A serine set between an aspartate and a second serine marks the center of this site on the target, a putative pterin-4-alpha-carbinolamine dehydratase. Both chains of the starting antibody Fv hydrogen-bond to it, while neighboring antibody loops reach the surrounding strands and helices. All structures and outcomes here are model predictions, and none comes from an experiment.

Target sequence: MSLADNKCIPCRGGVPPLTESQAMNLLGQLDSSWELTNSATHLQRSYLFKNFVHAMDFANKLADVAEEEGHHPELHIGWGKCTVDLWTHKINGLTESDFFLAAKSDRVLEIVRSATEGIQP

Starting design: VH: EVQLVQSGAEVKKPGSSVKVSCKASGGIFSDYAISWVRQAPGQGLEWMGVISPFADRTDYAQKFQGRVTITADESTSTAYMELSSLRSEDTAVYYCARPLDPGSPGDLYYWGQGTLVTVSS VL: NFMLTQPHSVSESPGKTVTISCTRSSGSIGYGRVQWYQQRPGSAPTTVIYRNSNRPSGVPDRFSGSIDSSSNSASLTISGLKTEDEADYYCQSRQPMSNYLVFGGGTKLTVL

Folding the sequences together gives this model.
Amino acid sequence: MSLADNKCIPCRGGVPPLTESQAMNLLGQLDSSWELTNSATHLQRSYLFKNFVHAMDFANKLADVAEEEGHHPELHIGWGKCTVDLWTHKINGLTESDFFLAAKSDRVLEIVRSATEGIQP
Amino acid sequence: EVQLVQSGAEVKKPGSSVKVSCKASGGIFSDYAISWVRQAPGQGLEWMGVISPFADRTDYAQKFQGRVTITADESTSTAYMELSSLRSEDTAVYYCARPLDPGSPGDLYYWGQGTLVTVSS
Amino acid sequence: NFMLTQPHSVSESPGKTVTISCTRSSGSIGYGRVQWYQQRPGSAPTTVIYRNSNRPSGVPDRFSGSIDSSSNSASLTISGLKTEDEADYYCQSRQPMSNYLVFGGGTKLTVL
Repeated sequence: MSLADNKCIPCRGGVPPLTESQAMNLLGQLDSSWELTNSATHLQRSYLFKNFVHAMDFANKLADVAEEEGHHPELHIGWGKCTVDLWTHKINGLTESDFFLAAKSDRVLEIVRSATEGIQP
Repeated sequence: EVQLVQSGAEVKKPGSSVKVSCKASGGIFSDYAISWVRQAPGQGLEWMGVISPFADRTDYAQKFQGRVTITADESTSTAYMELSSLRSEDTAVYYCARPLDPGSPGDLYYWGQGTLVTVSS
Repeated sequence: NFMLTQPHSVSESPGKTVTISCTRSSGSIGYGRVQWYQQRPGSAPTTVIYRNSNRPSGVPDRFSGSIDSSSNSASLTISGLKTEDEADYYCQSRQPMSNYLVFGGGTKLTVL
């Protein structure tokens, strides 16, 4: 089962964050552009695009997924770039849901690229 | 099936340039980064740079900045690496390589067969 | 900004297990991803491990990859060694926040 097939579960608090070892195991299932940051309390990827409009399109589509899942990233958007920063605020660390949303973010990238490159000669 | 097929071996004089091609098949060409790696006789692998057509972006290793130019022709699904001002120490096998996933320059999952470039007077 | 250090060579007998280390000089090995490439003499590299511990289709399950945060290293472990495993092995990781790739120096595996 792919990480992207899992439903994000709201954190109710009191749940310990994933250990660094647990986070590294889940990281191994993600695209090689994902990294652990902030002493393994955050999960981050920068997505690159040709321009600002394409970066915004990705961000808006990811926002739809985040709303549906009830789990939200922090986004930094610039010309040709959208950086996705994930963690579970209530525990100030990582949960499985952060990794599920990361995998769903990669699926959004596939959708955006297909739409951008879908015109046939 | 993903294949990376490179141009044939070349013999060059010092001070000249070489342009090696890498024809990629499998998937939409512009979705994938193409990296170039070289290996001098008896030596290890040395990363030279990457082209990311999906972001109109090229990145070079500092050692080669100013001498290497990496380009891509989407209509022929071919990446090129041109190394100028050749020296005898540029004698090496030159490889192109592609990541597993689109938009992800972090790994070199698929490899071309290599192109031997010999620089001799 | 970092180096990946591998032993220059390792050797072991057929049927035994060998482990090749890949130590990162600064920053955590576990925060990025480590790939392992096999290169037989006269041949192009091929991927045997990607994203720390995943095997491509067709790579035997006697090849495994792991990360050890305490030693800040990655390891490639090959069990049930066969003579066909004799090759050079390279680890590779990406420099954080860039597209710059870093290779280890390579390890020659000899199967005696």

Binder residues carry the prefix VH or VL and are numbered sequentially along each chain, without an antibody numbering scheme. Residues with no prefix belong to the target. Each change is made to the working design, the best so far, and compared with it.

## VL Gly32→Asn

VL Gly32, in CDR-L1, only grazes target Leu27. Its change to asparagine is flagged as probably tighter in predicted binding than the starting design. The new amide hydrogen-bonds to Glu35 on a target strand, and the gain likely comes from reaching a carboxylate that glycine has no side chain to engage. The change enters the working design.

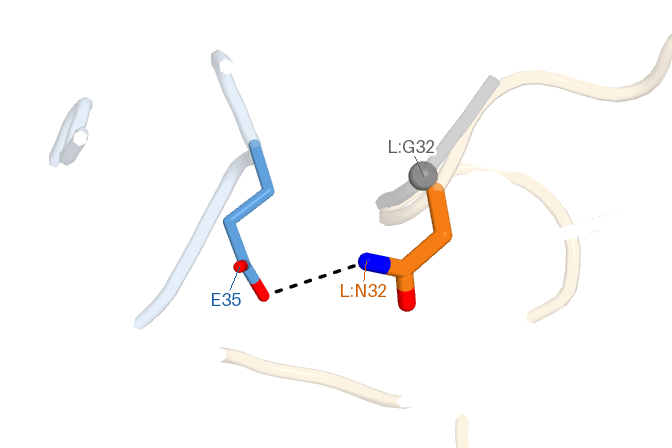
VL Gly32→Asn beside target Glu35, with the old residue in gray, the new one in orange and the target in blue. Here and below, any dashes link polar atoms that lie close in one sampled model; the text goes by what most predictions agree on, which may be fewer bonds.

## VH Ser104→Asp

VH Ser104, in CDR-H3, hydrogen-bonds to target Asp31 and to both the side chain and backbone of Ser33. Should the binder carry aspartate here, its predicted affinity falls sharply. No reliable bound arrangement emerges. A plausible cause is that a hydroxyl able to donate a bond to target Asp31 becomes a carboxylate that repels it. Serine stays.

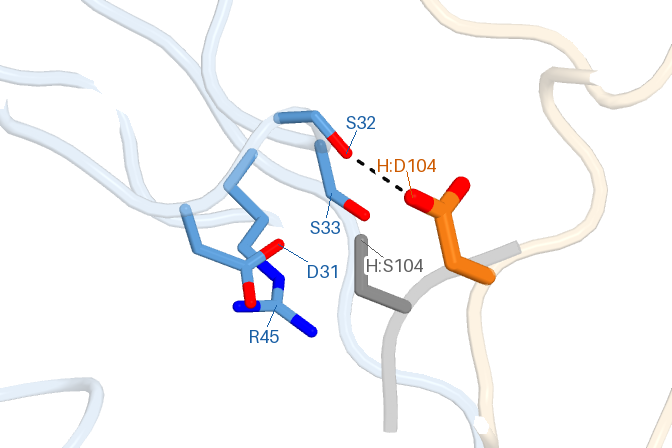
VH Ser104→Asp with target Asp31, Ser32, Ser33 and Arg45.

## VH Asp31→Tyr

VH Asp31, in CDR-H1, rests against target Arg113, close to the like charge of Glu117. As for the change to tyrosine, the binder is predicted to end up binding about as well as before. The tyrosine lies against both helix residues and hydrogen-bonds to the Arg113 backbone, while VL Arg33 loses its bond to the Ser32 backbone. These effects may cancel, and the change is not carried forward.

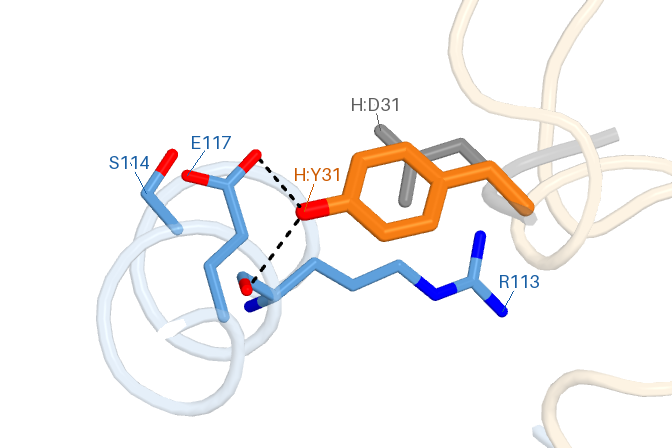
VH Asp31→Tyr with target Arg113, Ser114 and Glu117.

## VH Phe54→Asp

VH Phe54, in CDR-H2, lays its ring against target Arg113. The aspartate design is flagged as probably far looser in modelled binding than the working design, and it has no dependable placement on the target. Although aspartate could in principle pair with arginine, its short side chain probably cannot replace the broad surface of the ring. Phenylalanine is retained.

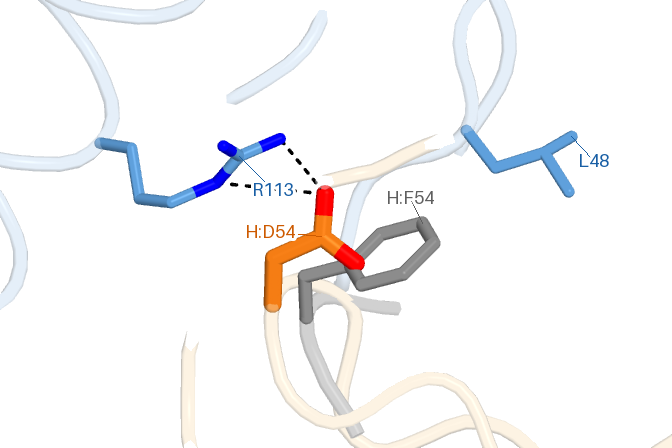
VH Phe54→Asp with target Leu48 and Arg113.

## VH Phe54→Glu

Glutamate replaces the same ring beside Arg113, offering a negative charge with one more methylene of reach. Should the binder carry this change, its affinity is expected to drop steeply. The bound geometry is again uncertain. Extra length does not rescue the acid, which suggests that aromatic packing matters more here than a complementary charge. The working design is unchanged.

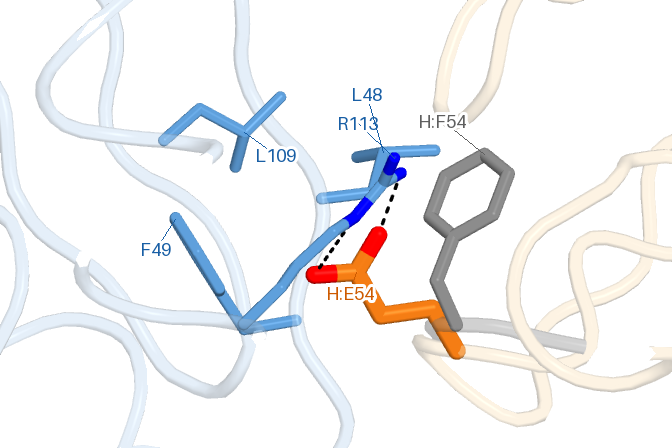
VH Phe54→Glu with target Leu48, Phe49, Leu109 and Arg113.

## VL Arg33→Trp

VL Arg33, in CDR-L1, hydrogen-bonds to the target backbone at Leu27, Leu30, Asp31, Ser32 and Trp34, and leans on Leu27 and Ser32. As for tryptophan, the binder ends up with much worse predicted binding. The complex is too uncertain for contacts to be assigned, but the wide, rigid indole may not fit where the target helix runs into the serine loop. The change is dropped.

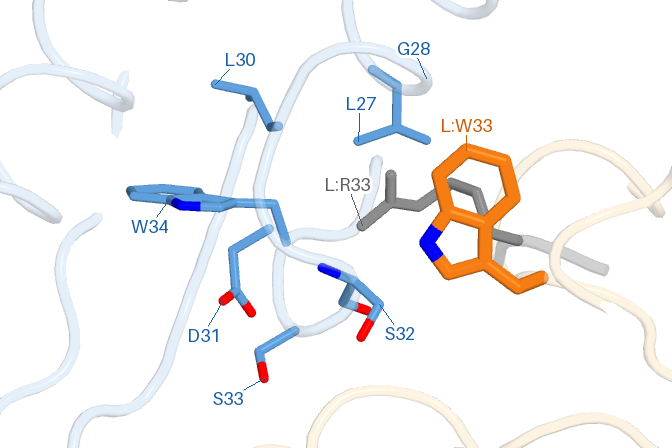
VL Arg33→Trp with target Leu27, Gly28 and the loop from Leu30 to Trp34.

## VH Arg57→Lys

VH Arg57, in CDR-H2, makes only glancing contact with target Leu48. Lysine is flagged as probably indistinguishable from the working design in predicted affinity. It brushes Leu48 just as lightly, so exchanging one long cation for another at the rim seems to matter little. Arginine remains.

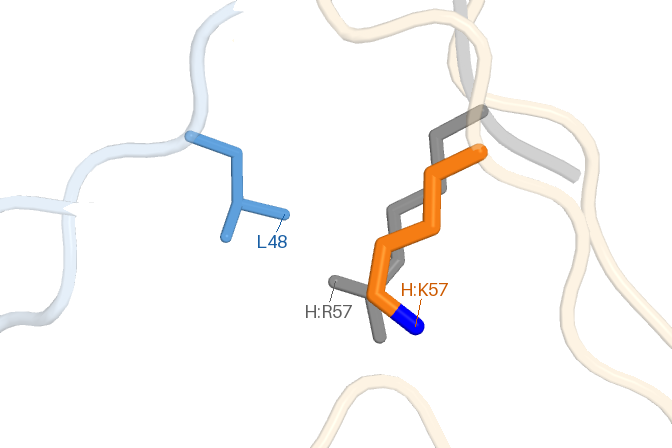
VH Arg57→Lys with target Leu48.

## VL Tyr31→Leu

VL Tyr31, in CDR-L1, pairs backbone to backbone with target Leu36, lies against Leu36, Ser39 and Ala40, and hydrogen-bonds to the Ala40 backbone. Should the binder carry leucine instead, its computed affinity falls a long way. No trustworthy complex results. Leucine could keep the main-chain bond, so the likelier deficit is the missing flat ring and hydroxyl. Tyrosine is kept.

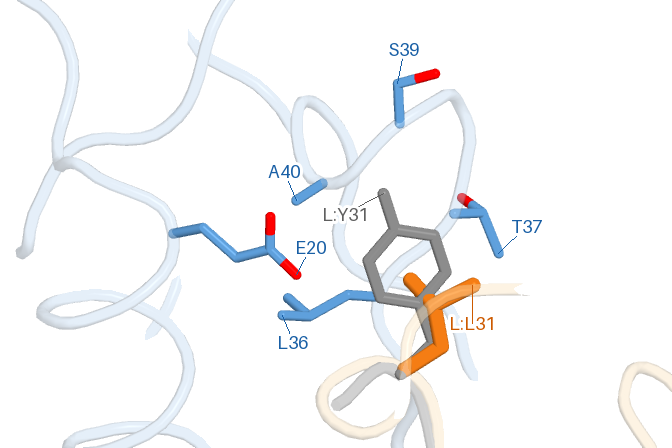
VL Tyr31→Leu with target Glu20, Leu36, Thr37, Ser39 and Ala40.

## VH Ala55→Tyr

VH Ala55, in CDR-H2, nestles against target Leu48 and Phe49. As for tyrosine at this position, the binder is expected to end up binding far worse, and its position on the target is unresolved. A methyl group probably lets CDR-H2 sit close to this target loop in a way that a large ring disturbs. Alanine stays.

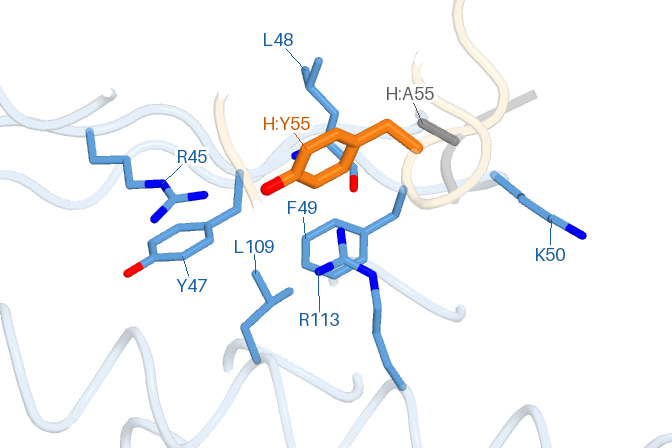
VH Ala55→Tyr overlaid on the earlier design's pose, with target residues including Leu48, Phe49, Lys50 and Arg113.

## VH Pro105→Thr

VH Pro105, in CDR-H3, scarcely reaches target Ser33. Threonine is flagged as probably tighter in predicted binding than the working design. Its backbone hydrogen-bonds to Ser33, plausibly because replacing proline frees a main-chain NH and relaxes the loop. Elsewhere, VL Ser28 gains a bond to Glu20 and VL Arg51 loses one to Ser32. The change joins VL Gly32→Asn in the working design.

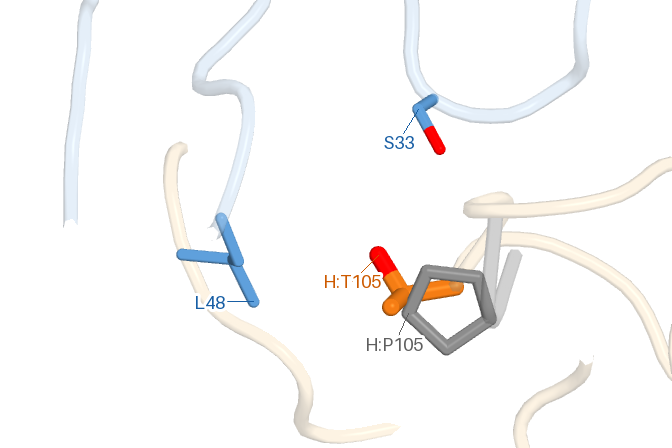
VH Pro105→Thr with target Ser33 and Leu48.

## VH Ala55→Trp

Tryptophan replaces the small alanine that contacts Leu48 and Phe49. Should the binder carry this change, its modelled affinity falls markedly. The tryptophan touches Leu48, Phe49, Lys50 and His54 and bonds to the Leu48 backbone, and its neighbors VH Phe54 and VH Arg57 also gain contacts. However, VH Asp56 leaves Lys50, and the bonds from VH Ser104 to the Ser33 side chain and from VL Arg33 to the Ser32 backbone disappear. Bulk here may shift the antibody at the expense of its hold on the central loop. The change is set aside.

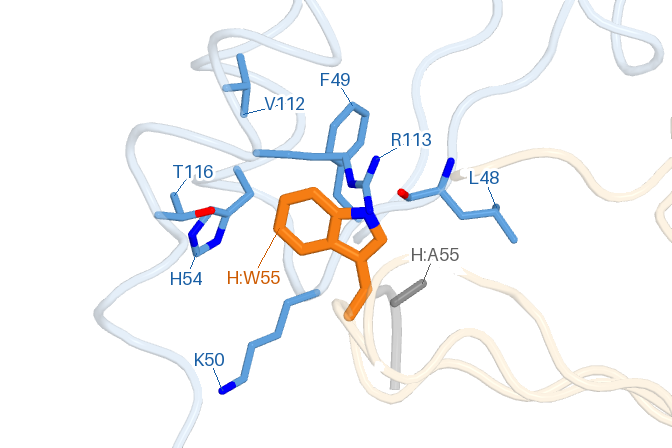
VH Ala55→Trp with target residues including Leu48, Phe49, Lys50 and His54.

## VH Phe54→Lys

In the current working design, VH Phe54 only skims target Leu48, Phe49 and Lys50. As for lysine, the binder ends up far weaker in predicted binding. The lysine forms a salt bridge with Glu117 but lies against the like-charged Arg113. The contact of VH Asp56 with Lys50 and a bond from VH Ser104 to Ser33 are lost, although VH Thr105 and VL Arg51 gain bonds to the serine loop. Since both charge signs fare poorly, loss of the uncharged ring is the likeliest common cause. Phenylalanine remains.

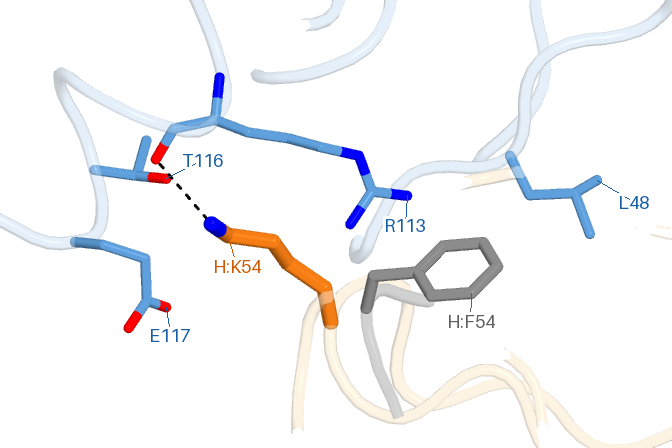
VH Phe54→Lys with target Leu48, Arg113, Thr116 and Glu117.

## VL Arg33→Pro

Proline replaces the arginine that bonds to the target backbone between Leu27 and Trp34 and rests on Leu27 and Ser32. This design is flagged as probably far tighter in predicted binding than the working design. Proline keeps only the Leu27 contact, and VL Ser28 loses its bond to Glu20. CDR-H3, however, gains hydrogen bonds from VH Ser104 and the VH Asp107 backbone to Ser32, and from VH Thr105 to Ser33. The compact ring may let the target loop settle against CDR-H3, which tryptophan would not allow, and may also stiffen CDR-L1. The change is carried forward.

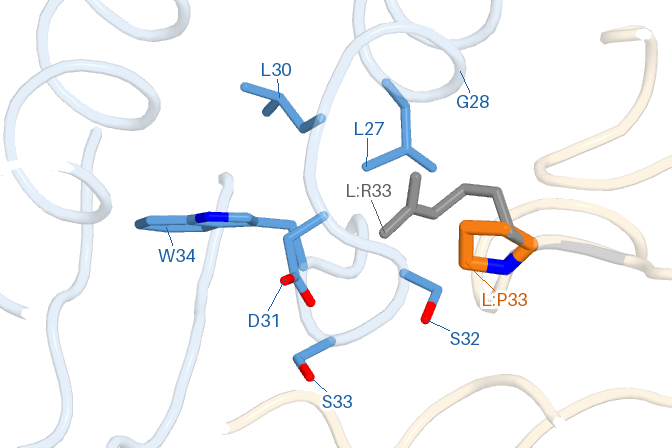
VL Arg33→Pro with target Leu27, Gly28 and the loop from Leu30 to Trp34.

## VH Ile28→Thr

VH Ile28, in CDR-H1, sits against target Glu117. Should the binder carry threonine here, its predicted affinity holds steady. Threonine makes no persistent contact with the target, suggesting that this peripheral packing contributes little. The working design keeps isoleucine.

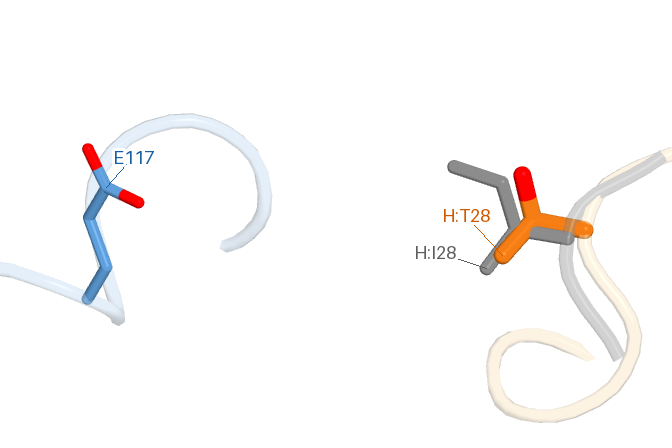
VH Ile28→Thr with target Glu117.

## The final design and the target's preferences

The highest-ranked design combines VH Pro105→Thr with VL Gly32→Asn/Arg33→Pro. It is predicted to bind far better than the starting design, and its interface is modelled with confidence.

Final design: VH: EVQLVQSGAEVKKPGSSVKVSCKASGGIFSDYAISWVRQAPGQGLEWMGVISPFADRTDYAQKFQGRVTITADESTSTAYMELSSLRSEDTAVYYCARPLDPGSTGDLYYWGQGTLVTVSS VL: NFMLTQPHSVSESPGKTVTISCTRSSGSIGYNPVQWYQQRPGSAPTTVIYRNSNRPSGVPDRFSGSIDSSSNSASLTISGLKTEDEADYYCQSRQPMSNYLVFGGGTKLTVL

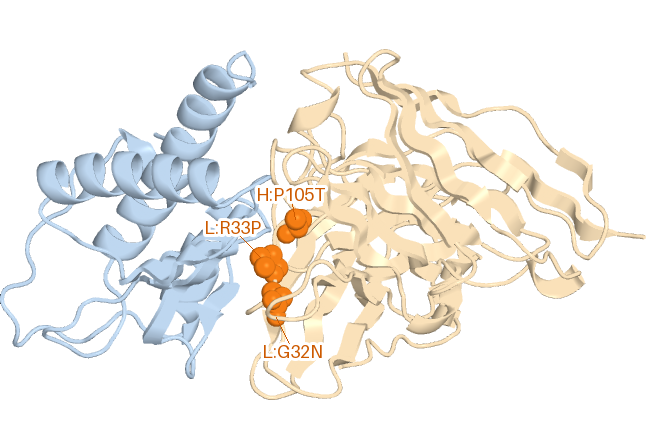
The whole final complex, with the target in pale blue, the binder in pale orange and the side chains that differ from the start as orange spheres.

The predictions favor a binder that holds the target loop from Asp31 to Ser33 with short polar CDR-H3 residues: hydroxyls at VH Ser104 and VH Thr105, supported by VH Asp107. In CDR-L1, they favor an amide at VL Asn32 for Glu35, which also forms a salt bridge with VL Arg94, and a compact VL Pro33 against Leu27. The flanks call for aromatic rings, VL Tyr31 against Leu36, Ser39 and Ala40 and VH Phe54 near Arg113, together with a small VH Ala55 against Leu48 and Phe49.

The changes tried at VH 28, 31 and 57 make little predicted difference. The predictions disfavor an acid at VH 104, either charge at VH 54, leucine at VL 31, and large aromatic rings at VH 55 or VL 33. Near the serine loop, they appear to favor leaving room for CDR-H3 over a long side chain that makes many contacts of its own.